# Side-chain replacements in a minibinder against a DUF4242 domain-containing protein

The target was a DUF4242 domain-containing protein from Pseudomonadota.

Target sequence: MIDVFLERRFASPQAPDRVSEATLAARACLDRHRIAWQGSLLARDGRRLVCHFRAPDAEGARMGLRQAGTDVARLWAGTVHEAPTPDAAADAGNVLVERAFAEPVNLADVQAIEDAGSACLQNHRVRFLRTFFSLDRCRMLCLYRAPDAESVRVAQRQAGMPLEAAWAFRWVLPPASTPTP

Starting binder sequence: NAARRVLRYIRREFAGVSKAEFREFVTRERFEVLLAVYRKAGPPTFYRVLRLRAAWFARELRRRAAQ

A model of the two together, with the target as the first chain:
Amino acid sequence: MIDVFLERRFASPQAPDRVSEATLAARACLDRHRIAWQGSLLARDGRRLVCHFRAPDAEGARMGLRQAGTDVARLWAGTVHEAPTPDAAADAGNVLVERAFAEPVNLADVQAIEDAGSACLQNHRVRFLRTFFSLDRCRMLCLYRAPDAESVRVAQRQAGMPLEAAWAFRWVLPPASTPTP
Amino acid sequence: NAARRVLRYIRREFAGVSKAEFREFVTRERFEVLLAVYRKAGPPTFYRVLRLRAAWFARELRRRAAQ
């Protein structure tokens, strides 16, 4: 099982309940392809969405999601990297940064910039939490705890970190899997 | 010294941009970040990081020109 990420954009804002209902309505199709929905990050403006799945492979995930009626143009396999600080895994975060690179990057190089710029982050009350990093090494989604997305944009600009977008989000999580007796 | 060496590499990487564009990209804070990468992670990591940041800046300039 590997981590698979699907990035979506919407012309009309999507509500959290709509995202949850659509994913659960597709459950039978996802189960046939062994795709397990882990949760989704919905932009507070409702126009951007990142869905996290676990699946046997990306091609199988793409086929299953396409059969369920989902746009899979921006689907990729990746890895999850937690910040080394204590309790980073316990914080779900509230701001997402999208990064794209014209050529593959080493994660350690990007982390070296982030580490060297930690004072810029602290000055803006921004804490790095985790990165979703594509297997082709050209795409990152980085999660932060911050007062707002603008704080992250300013801190990243001061540190010289490239970003395509930064947006505040809320989690949309699967319902509790264990029914009462 | 490391600071002079880092500045020389930065100036070389951005040789094709105006003074205003250079000052916009190479602020005091960004220089200190690059210097810290050089000192803490060493020259090979610094060169890769510098090229990353130069590529990002070139992309930004192209975006502005397309508008």

All structures and binding changes described here were predicted by computation, and none was measured.

## Step 1: Arg63→Lys

After Arg63→Lys, the modelled interface was plausibly as stable as before. In binder helix 4, Arg63 had no persistent partner and lysine only grazed target Leu163, so exchanging one positive side chain for another probably mattered little. The starting design remained the parent, the best design so far.

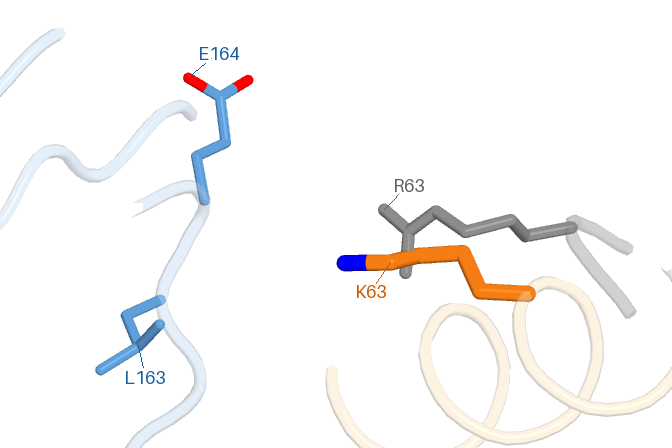
Arg63→Lys near target Leu163 and Glu164, with the old side chain gray, the new one orange and target residues blue. Only one of the repeated predictions is pictured each time, with dashes for its possible hydrogen bonds; a bond that most other predictions lack is treated as absent in the text.

## Step 2: Thr45→Asp

The model suggested that Thr45→Asp severely hindered recognition of the target. Thr45, in helix 4, had brushed target Asp109 and Ala112, whereas the variant could not be placed reliably. A carboxylate so near Asp109 may have been repelled, and threonine was retained.

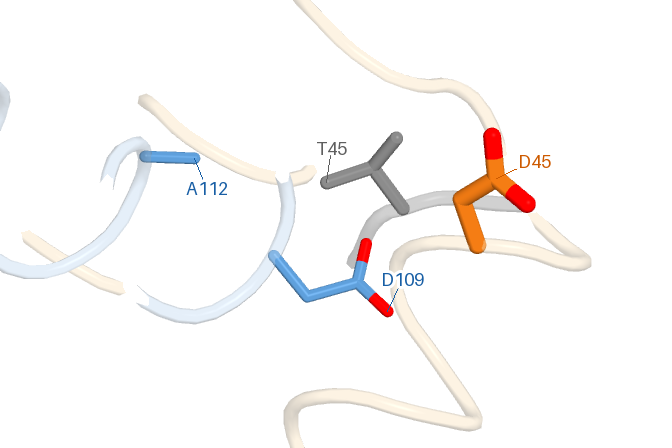
Thr45→Asp beside target Asp109 and Ala112.

## Step 3: Ala36→Asp

Ala36→Asp was flagged for a predicted loss of affinity and discarded. Ala36, in helix 3, had rested against target Ala116. No dependable complex emerged for the variant, but aspartate may have lost hydration against that methyl group without a compensating interaction.

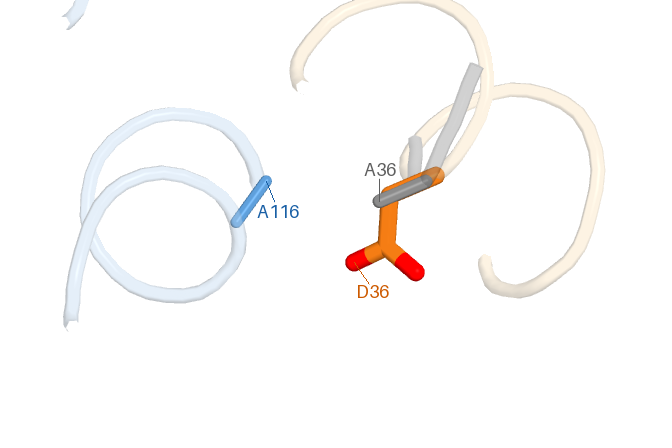
Ala36→Asp beside target Ala116.

## Step 4: Arg30→Gly

With Arg30→Gly, the design ranked below the parent in predicted binding. Arg30, in helix 3, had hydrogen-bonded to the backbone of target Arg157 and lain against Gly160. The variant's binding mode was uncertain, but glycine has no side chain to make these contacts and can also destabilize a helix.

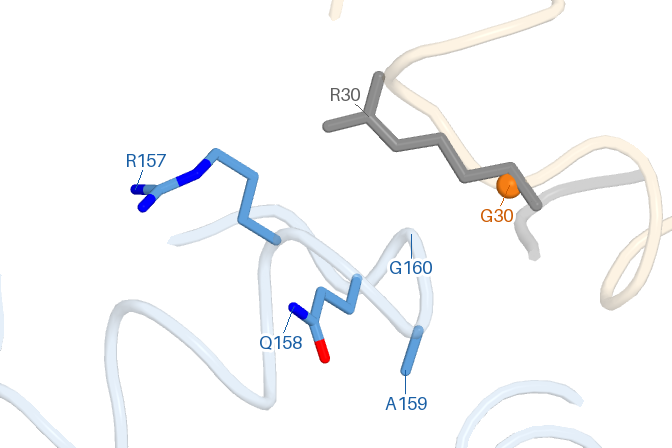
Arg30→Gly with target Arg157, Gln158, Ala159 and Gly160.

## Step 5: Arg30→Asp

In computed binding, Arg30→Asp made the design far inferior to the parent. No reliable arrangement was found. Aspartate presumably forfeited the same contacts as glycine and also brought negative charge toward a target backbone carbonyl, which could explain the larger loss. Arg30 stayed.

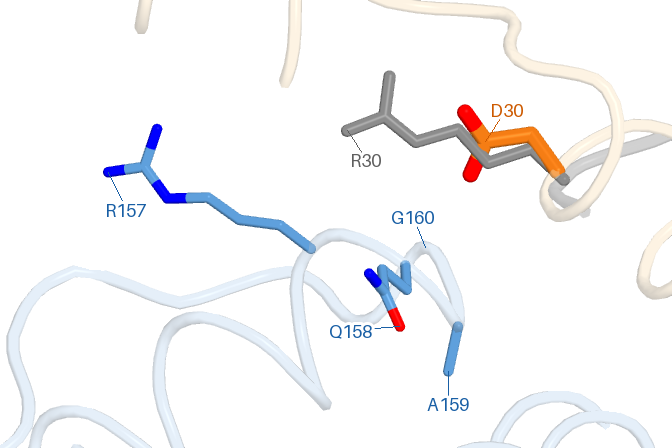
Arg30→Asp with the target segment from Arg157 to Gly160.

## Step 6: Leu52→Phe + Arg53→Lys

Introducing Leu52→Phe + Arg53→Lys gave much looser predicted binding, and neither was kept. In helix 4, Leu52 had nestled against target Phe101 and Val105, while Arg53 had contacted target Gly160 and hydrogen-bonded to its backbone. The variant's placement was unresolved. Phenylalanine may have been too bulky, or lysine may have missed the hydrogen bond, but the effects were not separated.

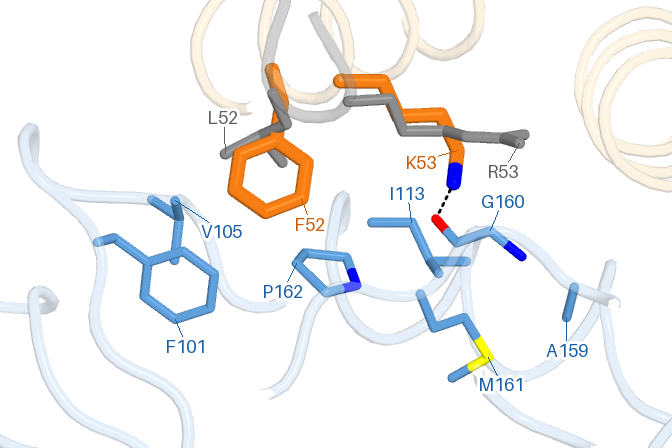
Leu52→Phe + Arg53→Lys among target residues including Phe101, Val105 and Gly160.

## Step 7: Val37→Thr

The modelled interface after Val37→Thr was plausibly far less stable, so valine stayed. Val37, in helix 3, had only skimmed target Ala112, Ile113 and Ala116, yet the variant had no well-defined binding mode. Such light contacts did not explain the size of the loss, although a hydroxyl in nonpolar surroundings may have been costly.

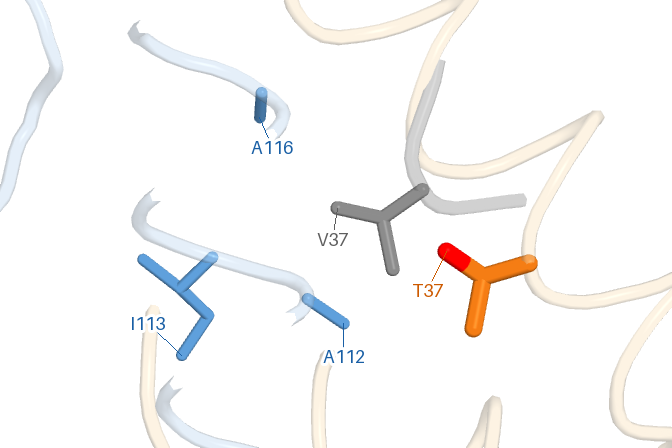
Val37→Thr near target Ala112, Ile113 and Ala116.

## Step 8: Ala36→Gln + Arg48→Gln

According to the model, Ala36→Gln + Arg48→Gln greatly impaired recognition, and the pair was dropped. Ala36 had touched target Ala116, and Arg48, in helix 4, had lain against target Asp109 in a salt bridge. The variant could not be positioned with confidence. Losing that charge pair was a plausible cause, though a contribution from Gln36 could not be excluded.

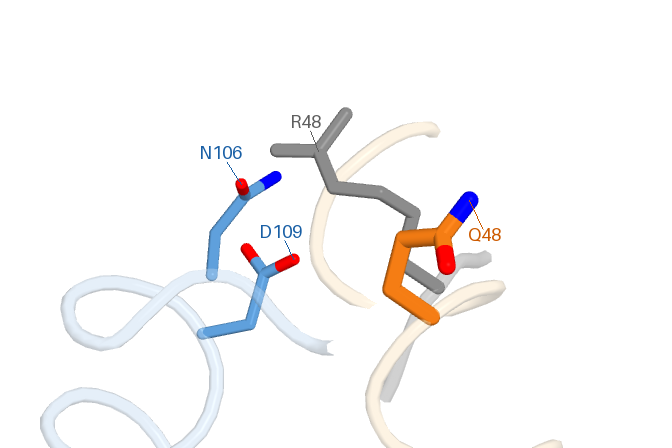
Arg48→Gln with target Asn106 and Asp109.

## Step 9: Val33→Ala

Val33→Ala was flagged for a large predicted affinity loss and set aside. Val33, in helix 3, had fitted against target Ala116 and Ala159. The variant gave no trustworthy complex, and alanine was probably too short to reach these small side chains.

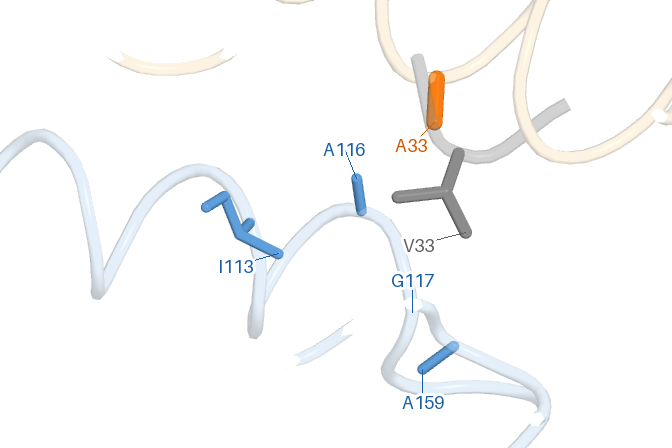
Val33→Ala with target Ile113, Ala116, Gly117 and Ala159.

## Step 10: Leu52→Ile + Trp56→His

With Leu52→Ile + Trp56→His, the design ranked above the parent in predicted binding and became the new parent. In helix 4, Ile52 preserved leucine's contacts with target Phe101 and Val105. Trp56 had leaned on target Pro162, whereas His56 reached both Pro162 and Leu163. The smaller ring may have suited this loop better, but neither replacement was tested alone.

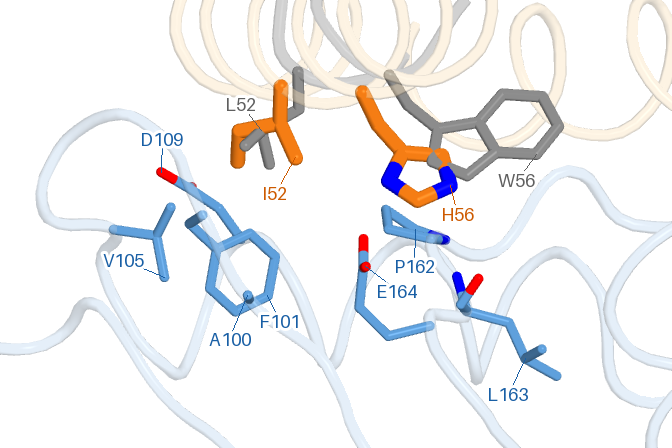
Leu52→Ile + Trp56→His among target residues including Phe101, Val105, Pro162 and Leu163.

## Step 11: Val33→His + Arg59→Met

For binding the target, Val33→His + Arg59→Met was predicted to be far inferior to the parent and was not kept. In that parent, Val33 met target Ala116 and Ala159, while Arg59, in helix 4, hydrogen-bonded to the backbone of target Ala100 and formed a salt bridge with Glu164. The variant's geometry remained uncertain. Histidine may have crowded the alanines, and methionine could supply neither polar interaction, so either could have been responsible.

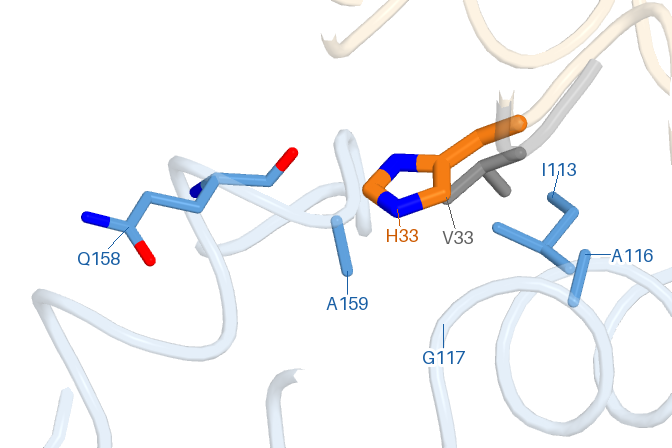
Val33→His with target Ile113, Ala116, Gly117, Gln158 and Ala159.

## Step 12: Ala36→Arg

Introducing Ala36→Arg gave tighter predicted binding, and the variant became the parent. Arg36 maintained the contact with target Ala116 and added a hydrogen bond to its backbone. Arginine's long stem and hydrogen-donating tip probably allowed both interactions, a combination that aspartate lacked in step 3.

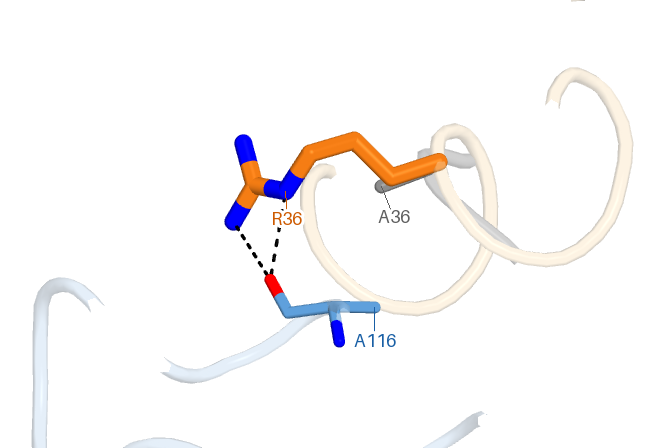
Ala36→Arg beside target Ala116.

## Step 13: Arg48→Tyr + Arg59→Met

After Arg48→Tyr + Arg59→Met, the computed interface was plausibly much less stable, and both arginines were retained. Arg48 had paired with target Asp109, and Arg59 with target Glu164 and the Ala100 backbone. No convincing complex was obtained. Removing both salt bridges probably contributed, although each replacement's share was unknown.

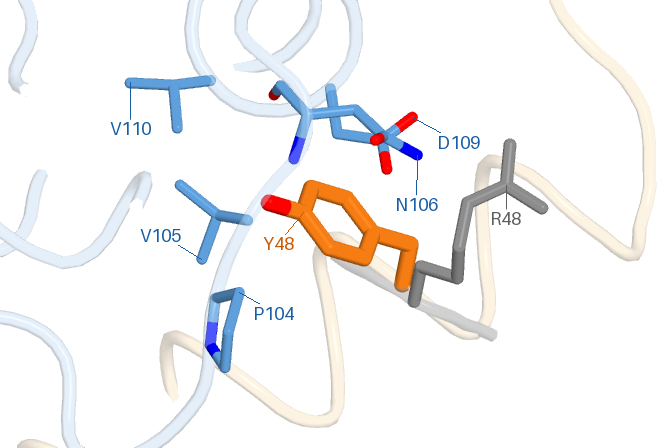
Arg48→Tyr, with the variant laid onto the parent's pose, near target Pro104, Val105, Asn106, Asp109 and Val110.

## Step 14: Arg53→Gln

The model suggested that Arg53→Gln enhanced recognition, and the replacement was carried forward. Gln53 kept arginine's contact and backbone hydrogen bond with target Gly160 but gave up its contact with target Ile113. The contacts alone did not explain the gain; a neutral amide may have been easier to bury than a charged group.

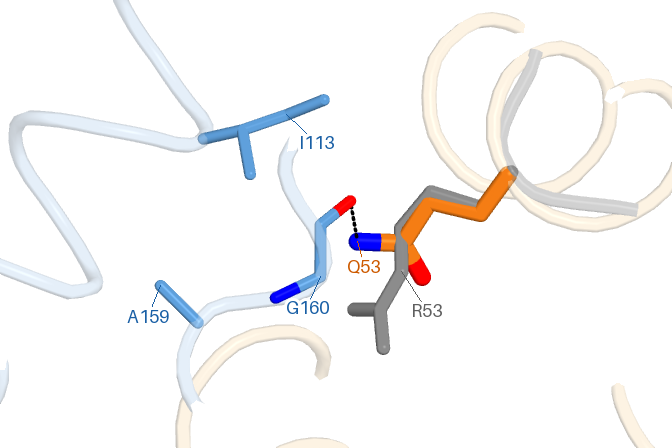
Arg53→Gln with target Ile113, Ala159 and Gly160.

## Step 15: Lys40→Arg

Lys40→Arg was flagged as making little difference to predicted affinity and was not adopted. Lys40, in helix 3, had no lasting contact, and arginine only brushed target Asp115 and Ala116, apparently too lightly to matter.

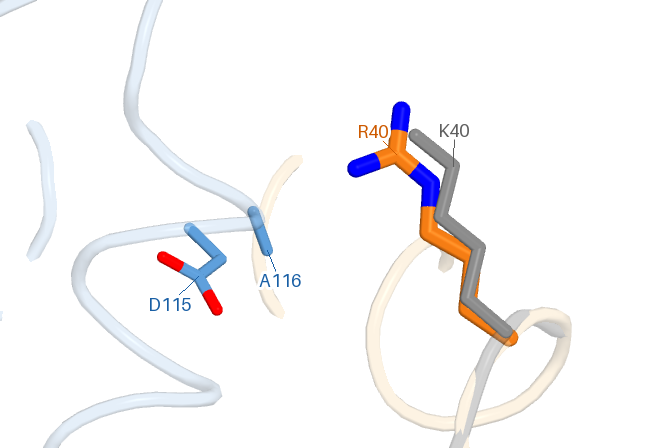
Lys40→Arg near target Asp115 and Ala116.

## Step 16: Tyr47→Leu

With Tyr47→Leu, the design ranked alongside the parent in predicted binding. Neither side chain at this helix 4 position engaged the target consistently, which probably explained the tolerance. Tyrosine stayed.

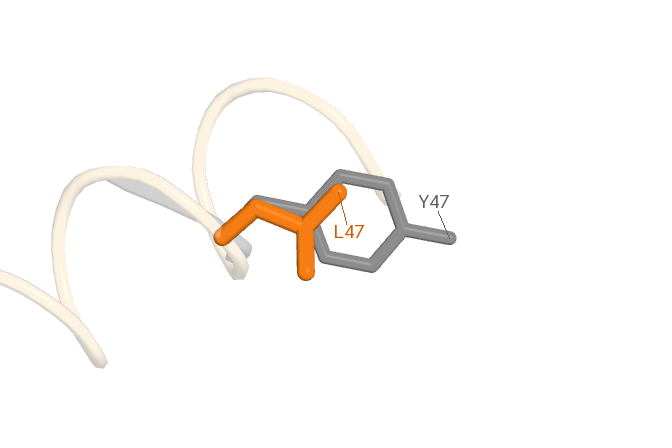
Tyr47→Leu, with no target residue close enough to be drawn.

## Step 17: Arg12→Lys

In expected binding, Arg12→Lys left the design on par with the parent, which was retained. The exchange, in helix 1, conserved the charge, and neither residue made a sustained contact with the target.

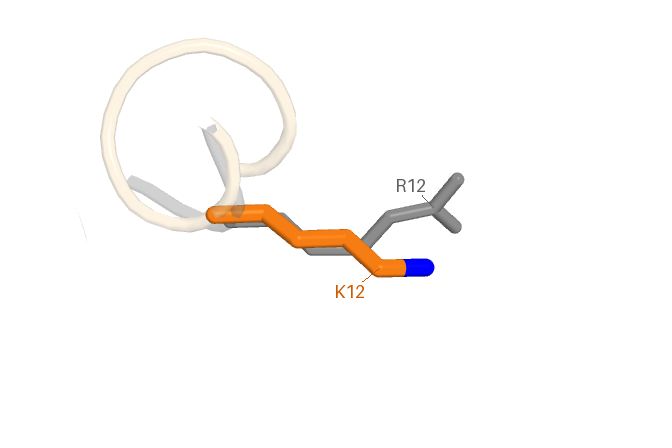
Arg12→Lys, with no target residue near enough to show.

## The final design and what the target wants

The best design combined Ala36→Arg + Leu52→Ile + Arg53→Gln + Trp56→His. It ranked far above the start in predicted binding, and its interface was modelled with confidence.

Final binder sequence: NAARRVLRYIRREFAGVSKAEFREFVTRERFEVLLRVYRKAGPPTFYRVLRIQAAHFARELRRRAAQ

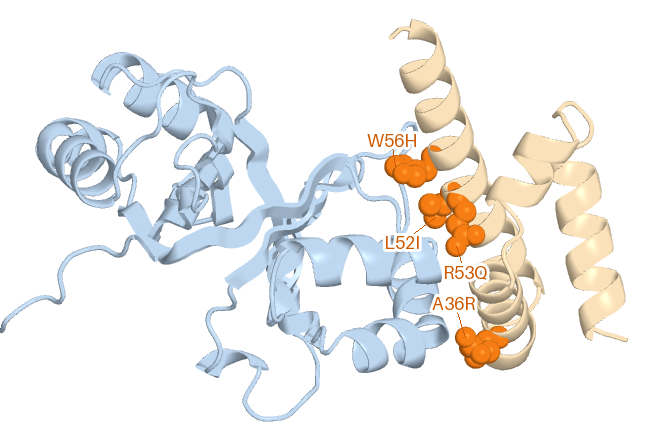
The final complex, with the target pale blue, the binder pale orange and side chains that differ from the start as orange spheres.

Binder helices 3 and 4 carried the interface. The predictions favored medium-sized aliphatic side chains against the nonpolar surface: Val33 on target Ala116 and Ala159, Val37 nearby, and Ile52 on target Phe101 and Val105. Ile52 was favored together with His56, which lay on target Pro162 and Leu163. Val49 contacted target Asp109 and Ile113 but was never varied.

They also favored hydrogen-bond donors facing the target backbone, namely Arg36 at Ala116 and Gln53 at Gly160. Arg48 and Arg59 appeared worth preserving opposite target Asp109 and Glu164, though both were changed only in paired replacements. Arg30 was preferred to glycine or aspartate, but was no longer among the main contacts in the final model. There, binder Glu29 touched target Gln158, and target Glu164 formed a salt bridge with binder Arg63 while lying near the like charge of binder Glu60.

The predictions argued against aspartate at binder positions 30, 36 and 45, a smaller side chain at 33 and a hydroxyl at 37. The replacements tried at 12, 40, 47 and 63 offered no clear advantage.